# Designing a minibinder against a Bacillota nitroreductase domain-containing protein

Target, a nitroreductase domain-containing protein from Bacillota: MSNVMEVIKKRSSTRGYTSEPLTEEELNALIHAGLQAPTAANRQEIHFTVLNGDNPILAELEEEKNRLREITAPLHNFYYEAPTVIILSADSEFRWSALDAGIAVENMALAAEELGLGNLIIGCIYDAMRGEKKAYFSQALKFPEKYEYEIAIAFGHKAVLKEPHTYDADAQVTFL

Starting minibinder: SESEADFETDEGFDRMYAKLLRRFQAIAPDVPEEDRAQIQEAKEQAADPSLSKEEQRAALREFKSQVKNAEGDLEY

Predicted complex (target, then binder):
Amino acid sequence: MSNVMEVIKKRSSTRGYTSEPLTEEELNALIHAGLQAPTAANRQEIHFTVLNGDNPILAELEEEKNRLREITAPLHNFYYEAPTVIILSADSEFRWSALDAGIAVENMALAAEELGLGNLIIGCIYDAMRGEKKAYFSQALKFPEKYEYEIAIAFGHKAVLKEPHTYDADAQVTFL
Amino acid sequence: SESEADFETDEGFDRMYAKLLRRFQAIAPDVPEEDRAQIQEAKEQAADPSLSKEEQRAALREFKSQVKNAEGDLEY
């Protein structure tokens, strides 16, 4: 078991996956990490829709994303062929739903890194999920009533390696 | 402007090409290698003087689409 600070340093976005599926134990560990995230007022309002394996809704989301962004020559799909995609939804009228979803998804990303899996946090389907086809996608993804997409994440075995980002603390941190 | 009408004049085409080139250069280190190679090909075709103007415009549309695709997918 790695030191959590080491995992935080190592995590990076993976944009290429093998087809090997996650084991049931790996998938459950990721879901547990998301469920264990703190939420405002302990509402525990984040809903997790798990797409484990081939599901045509992913192709439909890709098509709608490309339509809205006027992408006519796509390079890849939005999840880079990852075998698992988990979509987080919550009541978007609750002020903290987006932040709670962000906390949950980062917990899952760190858990994936500890397991040796790649992860990719997915924001690019926001307009597809909240546009003209919102009702369709919400029903197809079985979101709870009045829930809306907040964020998604892909998981799989890494086909490519990427170095974690660098940063300039002097530019971003102020001590008072 | 990023409209299709801008692609039809030499000035609009050149302005769009320069803009897309700067956007591509900004993200290129983070774009996966295979994707980067594909974007580079469209970029080169858009600037290839041996191609017709119609062919160059089609390549510029492809370059634009691919840069937008890569930028959107690099949000995280």

The site centers on a target loop running from Glu70 to His76, just after a helix bearing Lys65 and Arg69. It also takes in target Ser13, Arg15 and Tyr80, and a patch formed by Ile121 through Cys124 and Ile151. The binder meets it mainly with its third and fourth helices and its C-terminal tail.

All structures here are models, and the effects on binding are estimates that no experiment has tested. Each step makes one or two swaps in the current lead, the best design so far.

## The tail and the central target loop

Problem 1. Binder glutamine 38, which rests against target Leu75, changes to lysine. Binder glutamate 75, salt-bridged to target Arg69, changes to leucine. How does the design fare?

Solution. Computed binding holds about level, and the starting design remains the current lead. Lys38 still touches target Leu75. Binder Leu75 gives up the salt bridge but lies against target Gly123, and their backbones form a hydrogen bond. The swaps may each be neutral, or they may cancel.

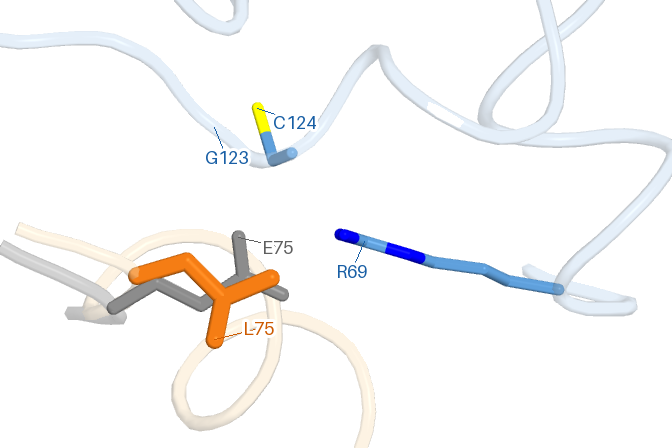
Binder glutamate 75 (gray) to leucine (orange), with target Arg69, Gly123 and Cys124 in blue. Each close-up shows one of several predicted models, with close polar atoms joined by dashes; the text counts only contacts that most of the models share.

Problem 2. Binder Asn69, in the fourth helix, touches target Ile71 and hydrogen-bonds to the backbone of target Leu75. What follows from changing asparagine 69 to glutamine?

Solution. Computed binding goes up, and the swap is kept. Gln69 retains those contacts, adds packing against target Pro74 and Leu75, and bonds to the backbone of target His76. One extra methylene probably lets the amide reach the loop better, outweighing a lost salt bridge between binder Asp73 and target Lys65.

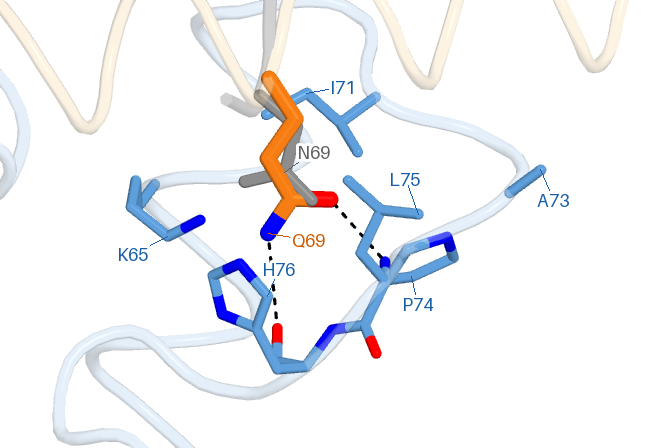
Binder asparagine 69 to glutamine, with target Ile71, Pro74, Leu75 and His76.

Problem 3. Binder Lys68 pairs with target Glu70 and bonds to the backbone of target Arg69, while binder Tyr76 lies on target Ile121 and Gly123. What comes of swapping lysine 68 to arginine and tyrosine 76 to methionine?

Solution. The calculation has no clear preference, so neither swap is kept. Arg68 preserves the salt bridge but loses the backbone bond. Met76 extends the packing to target Ile122 and Ile151. Touching more residues evidently does not guarantee a predicted gain.

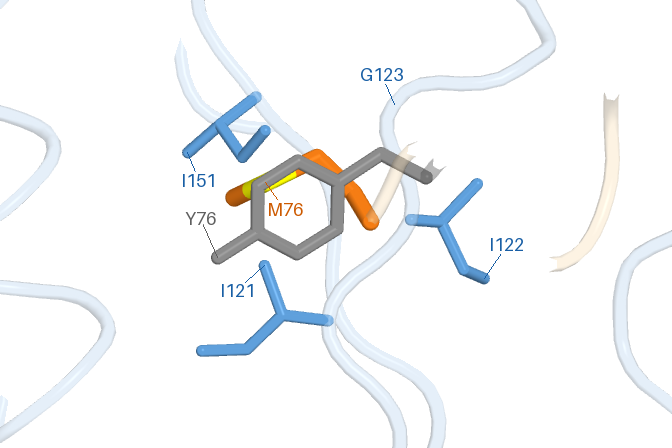
Binder tyrosine 76 to methionine, with target Ile121, Ile122, Gly123 and Ile151.

Problem 4. This step changes binder glutamine 66 to tyrosine and glutamine 69 to methionine. Gln66 touches target Leu75, and Gln69 bonds to the backbone of target Leu75 and His76. What is the effect?

Solution. Predicted binding is about the same, and the current lead stays. Tyr66 covers target Ala73 as well as Leu75. Met69 lies along the loop without glutamine's hydrogen bonds. Added packing may offset the missing bonds, though this step cannot separate them.

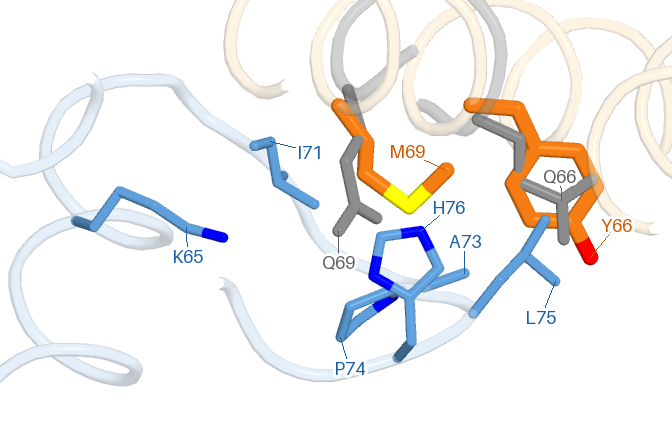
Binder glutamine 66 to tyrosine and glutamine 69 to methionine, with target Ile71, Ala73, Leu75 and His76.

## The N-terminus and the helices facing target Leu75

Problem 5. Binder Ser1 makes no lasting contact with the target. What happens on changing serine 1 to aspartate?

Solution. Computed binding hardly moves, and serine stays. Asp1 finds no stable partner either, which probably explains why the added charge matters little.

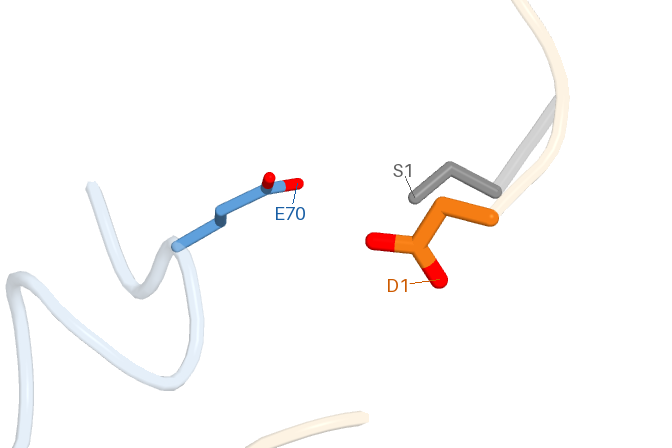
Binder serine 1 to aspartate, with target Glu70.

Problem 6. Binder Gln38, in the third helix, leans on target Leu75. How does the model respond to changing glutamine 38 to alanine?

Solution. The result is a predicted gain, and Ala38 joins the current lead. It still touches target Leu75, although binder Ile39 and Gln69 no longer do. Gln69 now packs against target His76, and the backbone of binder Gly72 bonds to target Arg69. Removing a flexible polar group beside a leucine may help the surfaces settle together.

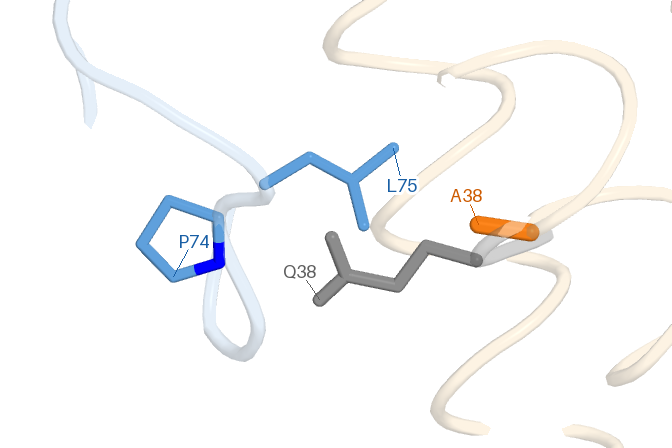
Binder glutamine 38 to alanine, with target Pro74 and Leu75.

Problem 7. Binder Lys64 has no regular target partner, and binder Gln66 touches target Leu75. What results from swapping lysine 64 to arginine and glutamine 66 to phenylalanine?

Solution. The pair is favored by the calculation, and both swaps carry forward. Arg64 forms a salt bridge with target Glu70, while the ring of Phe66 covers target Ala73 and Leu75. Charge pairing and nonpolar burial are both plausible contributors, but neither swap can be credited alone.

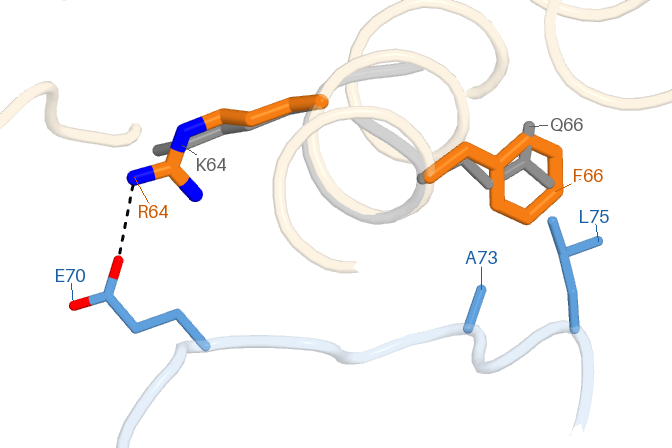
Binder lysine 64 to arginine and glutamine 66 to phenylalanine, with target Glu70, Ala73 and Leu75.

Problem 8. Binder Gln69 sits against target Ile71, Pro74 and His76 and bonds to the loop's backbone. What does changing glutamine 69 to methionine do by itself?

Solution. Computed binding goes down, so glutamine stays. Met69 touches the same residues and target Leu75, but makes no hydrogen bonds to them. The loop's backbone appears to need a polar partner. In hindsight, Tyr66 may be compensating for this cost in step 4.

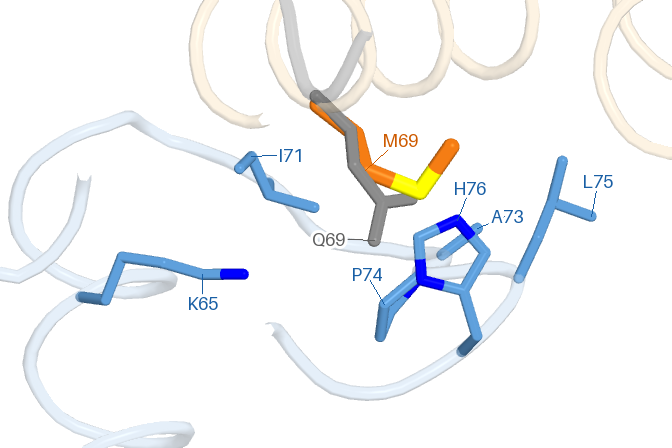
Binder glutamine 69 to methionine, with target Ile71, Pro74, Leu75 and His76.

Problem 9. Binder Ala38 contacts target Leu75. What is the effect of changing alanine 38 to tryptophan?

Solution. By the model, the design is about as likely to bind as before, and alanine is retained. Trp38 also contacts only target Leu75. Since so large a ring is tolerated, alanine's earlier advantage may owe more to shedding glutamine's polar amide than to being small.

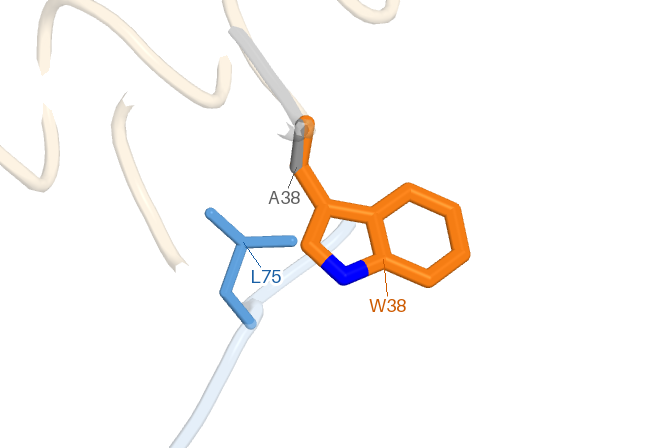
Binder alanine 38 to tryptophan, with target Leu75.

Problem 10. Binder Pro32, in a loop, rests on target Arg15, and binder Ala38 on target Leu75. What follows from swapping proline 32 to glutamate and alanine 38 to threonine?

Solution. This brings a predicted loss, and both swaps are dropped. Each new residue keeps its predecessor's partner, and Glu32 makes no salt bridge with target Arg15. The contacts do not explain the decline. Losing proline's rigidity or placing a beta-branched residue in a helix could contribute.

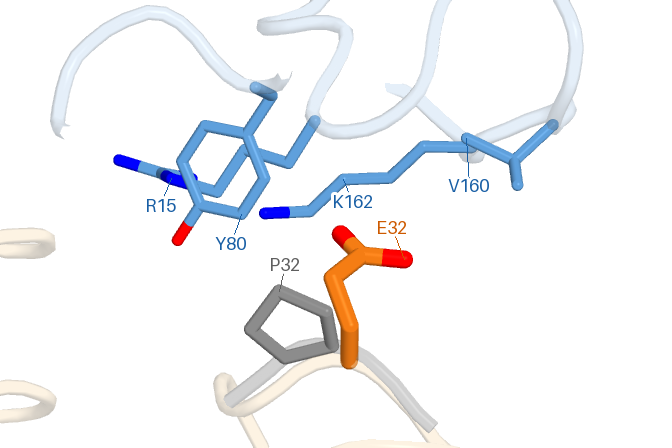
Binder proline 32 to glutamate, with target Arg15, Tyr80, Val160 and Lys162.

## The fourth helix along the target loop

Problem 11. The amide of binder Gln69 bonds to the backbone of target Leu75 and His76. How does changing glutamine 69 to tyrosine turn out?

Solution. Computed binding falls sharply, and the current lead is unchanged. Tyr69 nevertheless packs along the loop and hydrogen-bonds to target Glu62, His76 and Asn77. The bond to target Leu75 disappears, as does packing by binder Ala38 and Lys68. The bulky ring may shift the helix out of a fit that glutamine allows.

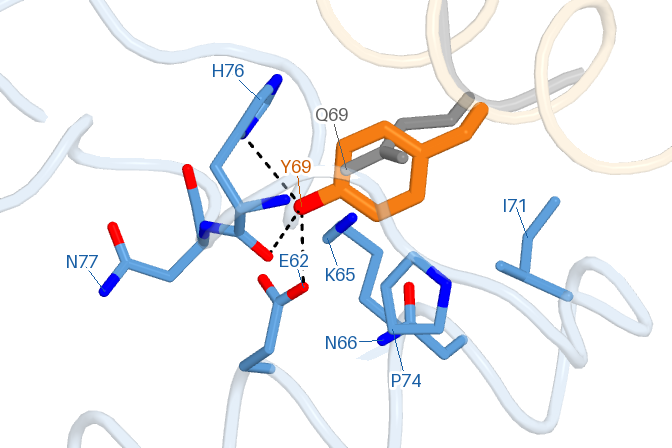
Binder glutamine 69 to tyrosine, with target Glu62, Ile71, Pro74, His76 and Asn77.

Problem 12. Binder Phe66 covers target Ala73 and Leu75. What happens on changing phenylalanine 66 to tyrosine?

Solution. There is no appreciable predicted change, and phenylalanine stays. Tyr66 covers the same pair, though binder Asp73 loses its hydrogen bond to target His76. The shared ring probably does the work, with little help from the hydroxyl.

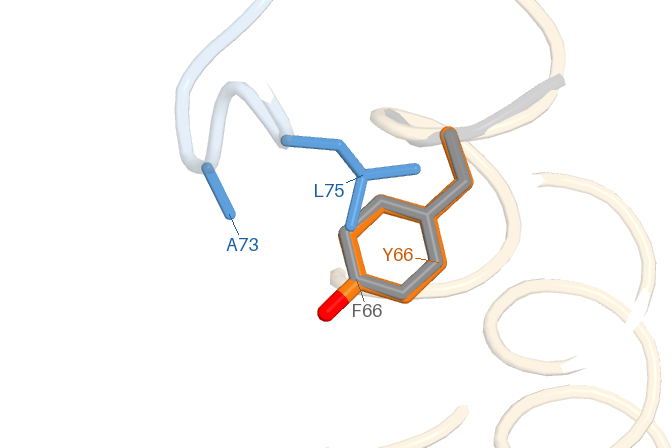
Binder phenylalanine 66 to tyrosine, with target Ala73 and Leu75.

Problem 13. Binder Ser65 touches target Ala73 and hydrogen-bonds to the backbone of target Thr72 and Ala73. What comes of changing serine 65 to isoleucine?

Solution. The swap is strongly disfavored by the calculation and is discarded. Ile65 touches target Ile71 but has no hydroxyl to make those bonds. Binder Arg64 loses its salt bridge, and binder Phe66 leaves target Ala73. Serine seems to hold the loop close enough for its neighbors to engage.

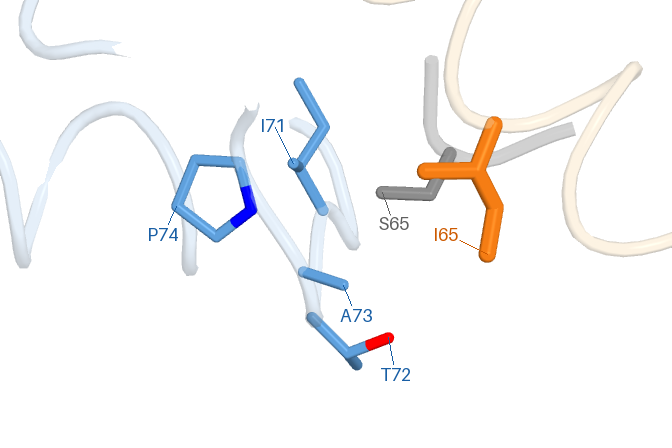
Binder serine 65 to isoleucine, with target Ile71, Thr72, Ala73 and Pro74.

## The tail and the helix leading into it

Problem 14. Binder Glu75 forms a salt bridge with target Arg69. What does changing glutamate 75 to leucine do on its own?

Solution. The design is more likely to bind, by the model, and becomes the current lead. Binder Leu75 packs against target Gly123, with a hydrogen bond between their backbones. Binder Asp73 gains contact with target Tyr80, and the backbone of binder Tyr76 bonds to target Ser13. A better seated tail seems worth more than the salt bridge. In step 1, Lys38 or the different surrounding sequence may mask this benefit.

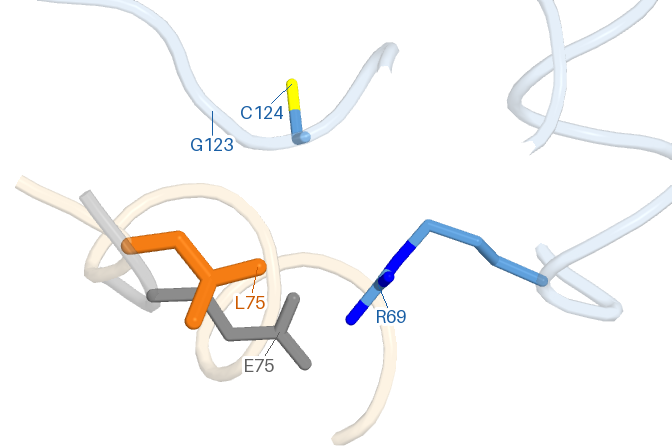
Binder glutamate 75 to leucine, with target Arg69, Gly123 and Cys124.

Problem 15. Binder Lys68 lies against target Glu70 and pairs with its charge. How does the design respond to changing lysine 68 to leucine?

Solution. Computed binding stays roughly even, and lysine remains. Leu68 still touches target Glu70, and its backbone bonds to target Arg69. This salt bridge looks dispensable, perhaps because binder Arg64 also pairs with that glutamate.

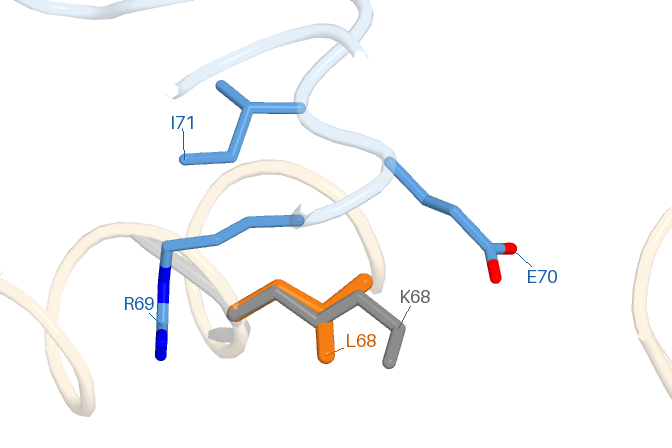
Binder lysine 68 to leucine, with target Arg69, Glu70 and Ile71.

Problem 16. Binder Leu74, at the end of the fourth helix, only grazes target Arg15. What results from changing leucine 74 to tyrosine?

Solution. A large predicted loss rules the swap out. Tyr74 packs against target Arg15, but binder Ala38 parts from target Leu75, binder Lys68 loses its salt bridge, and binder Asp73 stops packing against target Tyr80. Making room for the ring may displace the binder across the site.

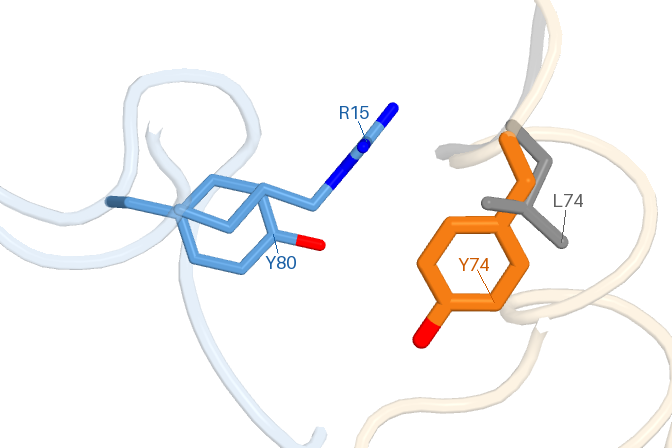
Binder leucine 74 to tyrosine, with target Arg15 and Tyr80.

Problem 17. Binder Leu75 meets target Gly123 through packing and a backbone hydrogen bond. What follows from changing leucine 75 to phenylalanine?

Solution. By the model, the design is far less likely to bind, so leucine stays. Phe75 still touches target Gly123, but the backbone bond is gone, and binder Ala38 loses contact with target Leu75. The rigid ring probably keeps the backbones from aligning.

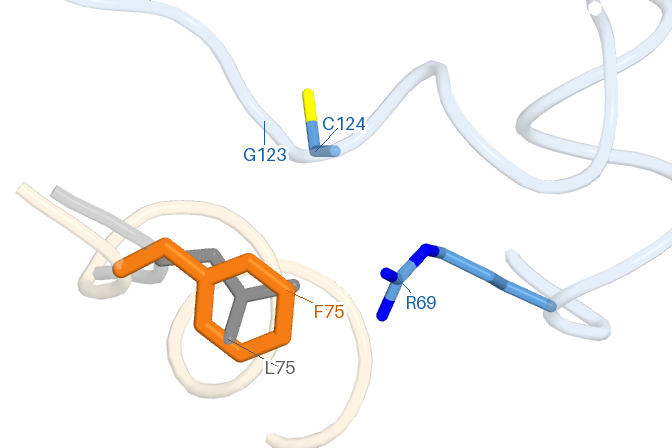
Binder leucine 75 to phenylalanine, with target Arg69, Gly123 and Cys124.

Problem 18. Binder Ser65 bonds to the backbone of target Thr72 and Ala73, near target Glu70. What is the effect of changing serine 65 to lysine?

Solution. Computed binding drops steeply, and serine is kept. Lys65 finds no lasting partner. As with isoleucine, binder Arg64 loses target Glu70 and binder Phe66 loses target Ala73, while binder Asp30 pairs with target Lys162. Both larger side chains apparently tip the binder away from this part of the loop.

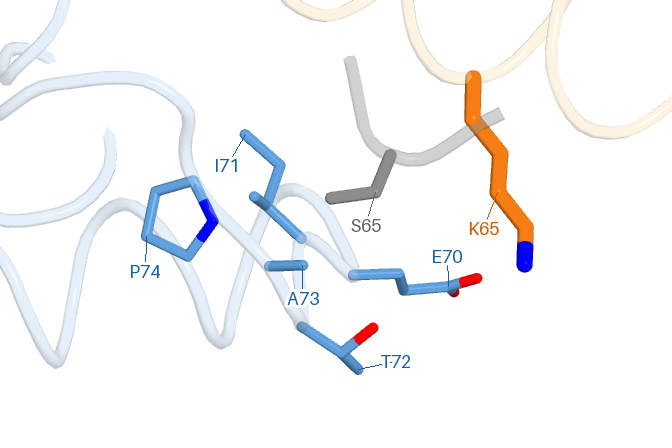
Binder serine 65 to lysine, with target Glu70, Ile71, Thr72 and Ala73.

## The whole interface

The best design overall: SESEADFETDEGFDRMYAKLLRRFQAIAPDVPEEDRAAIQEAKEQAADPSLSKEEQRAALREFRSFVKQAEGDLLY

It carries glutamine 38 to alanine, lysine 64 to arginine, glutamine 66 to phenylalanine, asparagine 69 to glutamine and glutamate 75 to leucine. Together they give a large predicted gain over the start, with a confidently modeled interface.

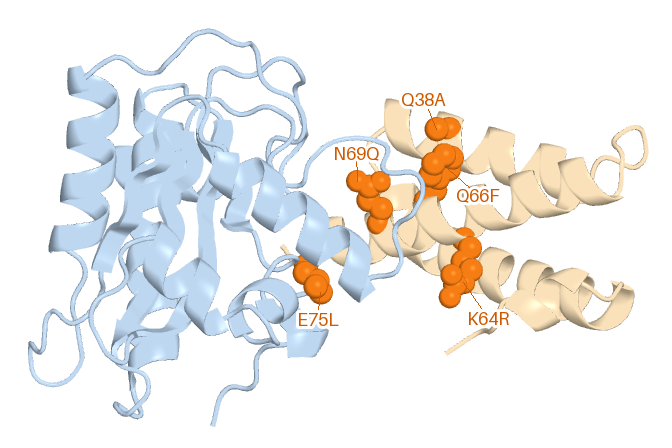
The final complex, with the target pale blue, the binder pale orange and the side chains that differ from the start as orange spheres.

The predictions favor a binder that offers the target loop's backbone polar partners of fitting length: a small serine at binder position 65 and a glutamine at 69. Beside target Leu75, they favor largely nonpolar surfaces, with alanine or tryptophan at binder position 38, and accept either phenylalanine or tyrosine at 66. Binder Arg64 complements target Glu70, although its contribution is never isolated, and the charge at binder position 68 appears optional.

In the tail, the calculation prefers leucine at binder position 75, with its backbone bonded to target Gly123, while binder Tyr76 covers target Ile121 and Ile151. Binder Asp35 and Asp73 both hydrogen-bond to target His76, but no step tests them.

The predictions argue against larger side chains at binder position 65, methionine or tyrosine at 69, tyrosine at 74, phenylalanine at 75, and Glu32 combined with Thr38. Against this target, extra bulk tends to be disfavored when it costs a backbone hydrogen bond or unsettles neighboring contacts.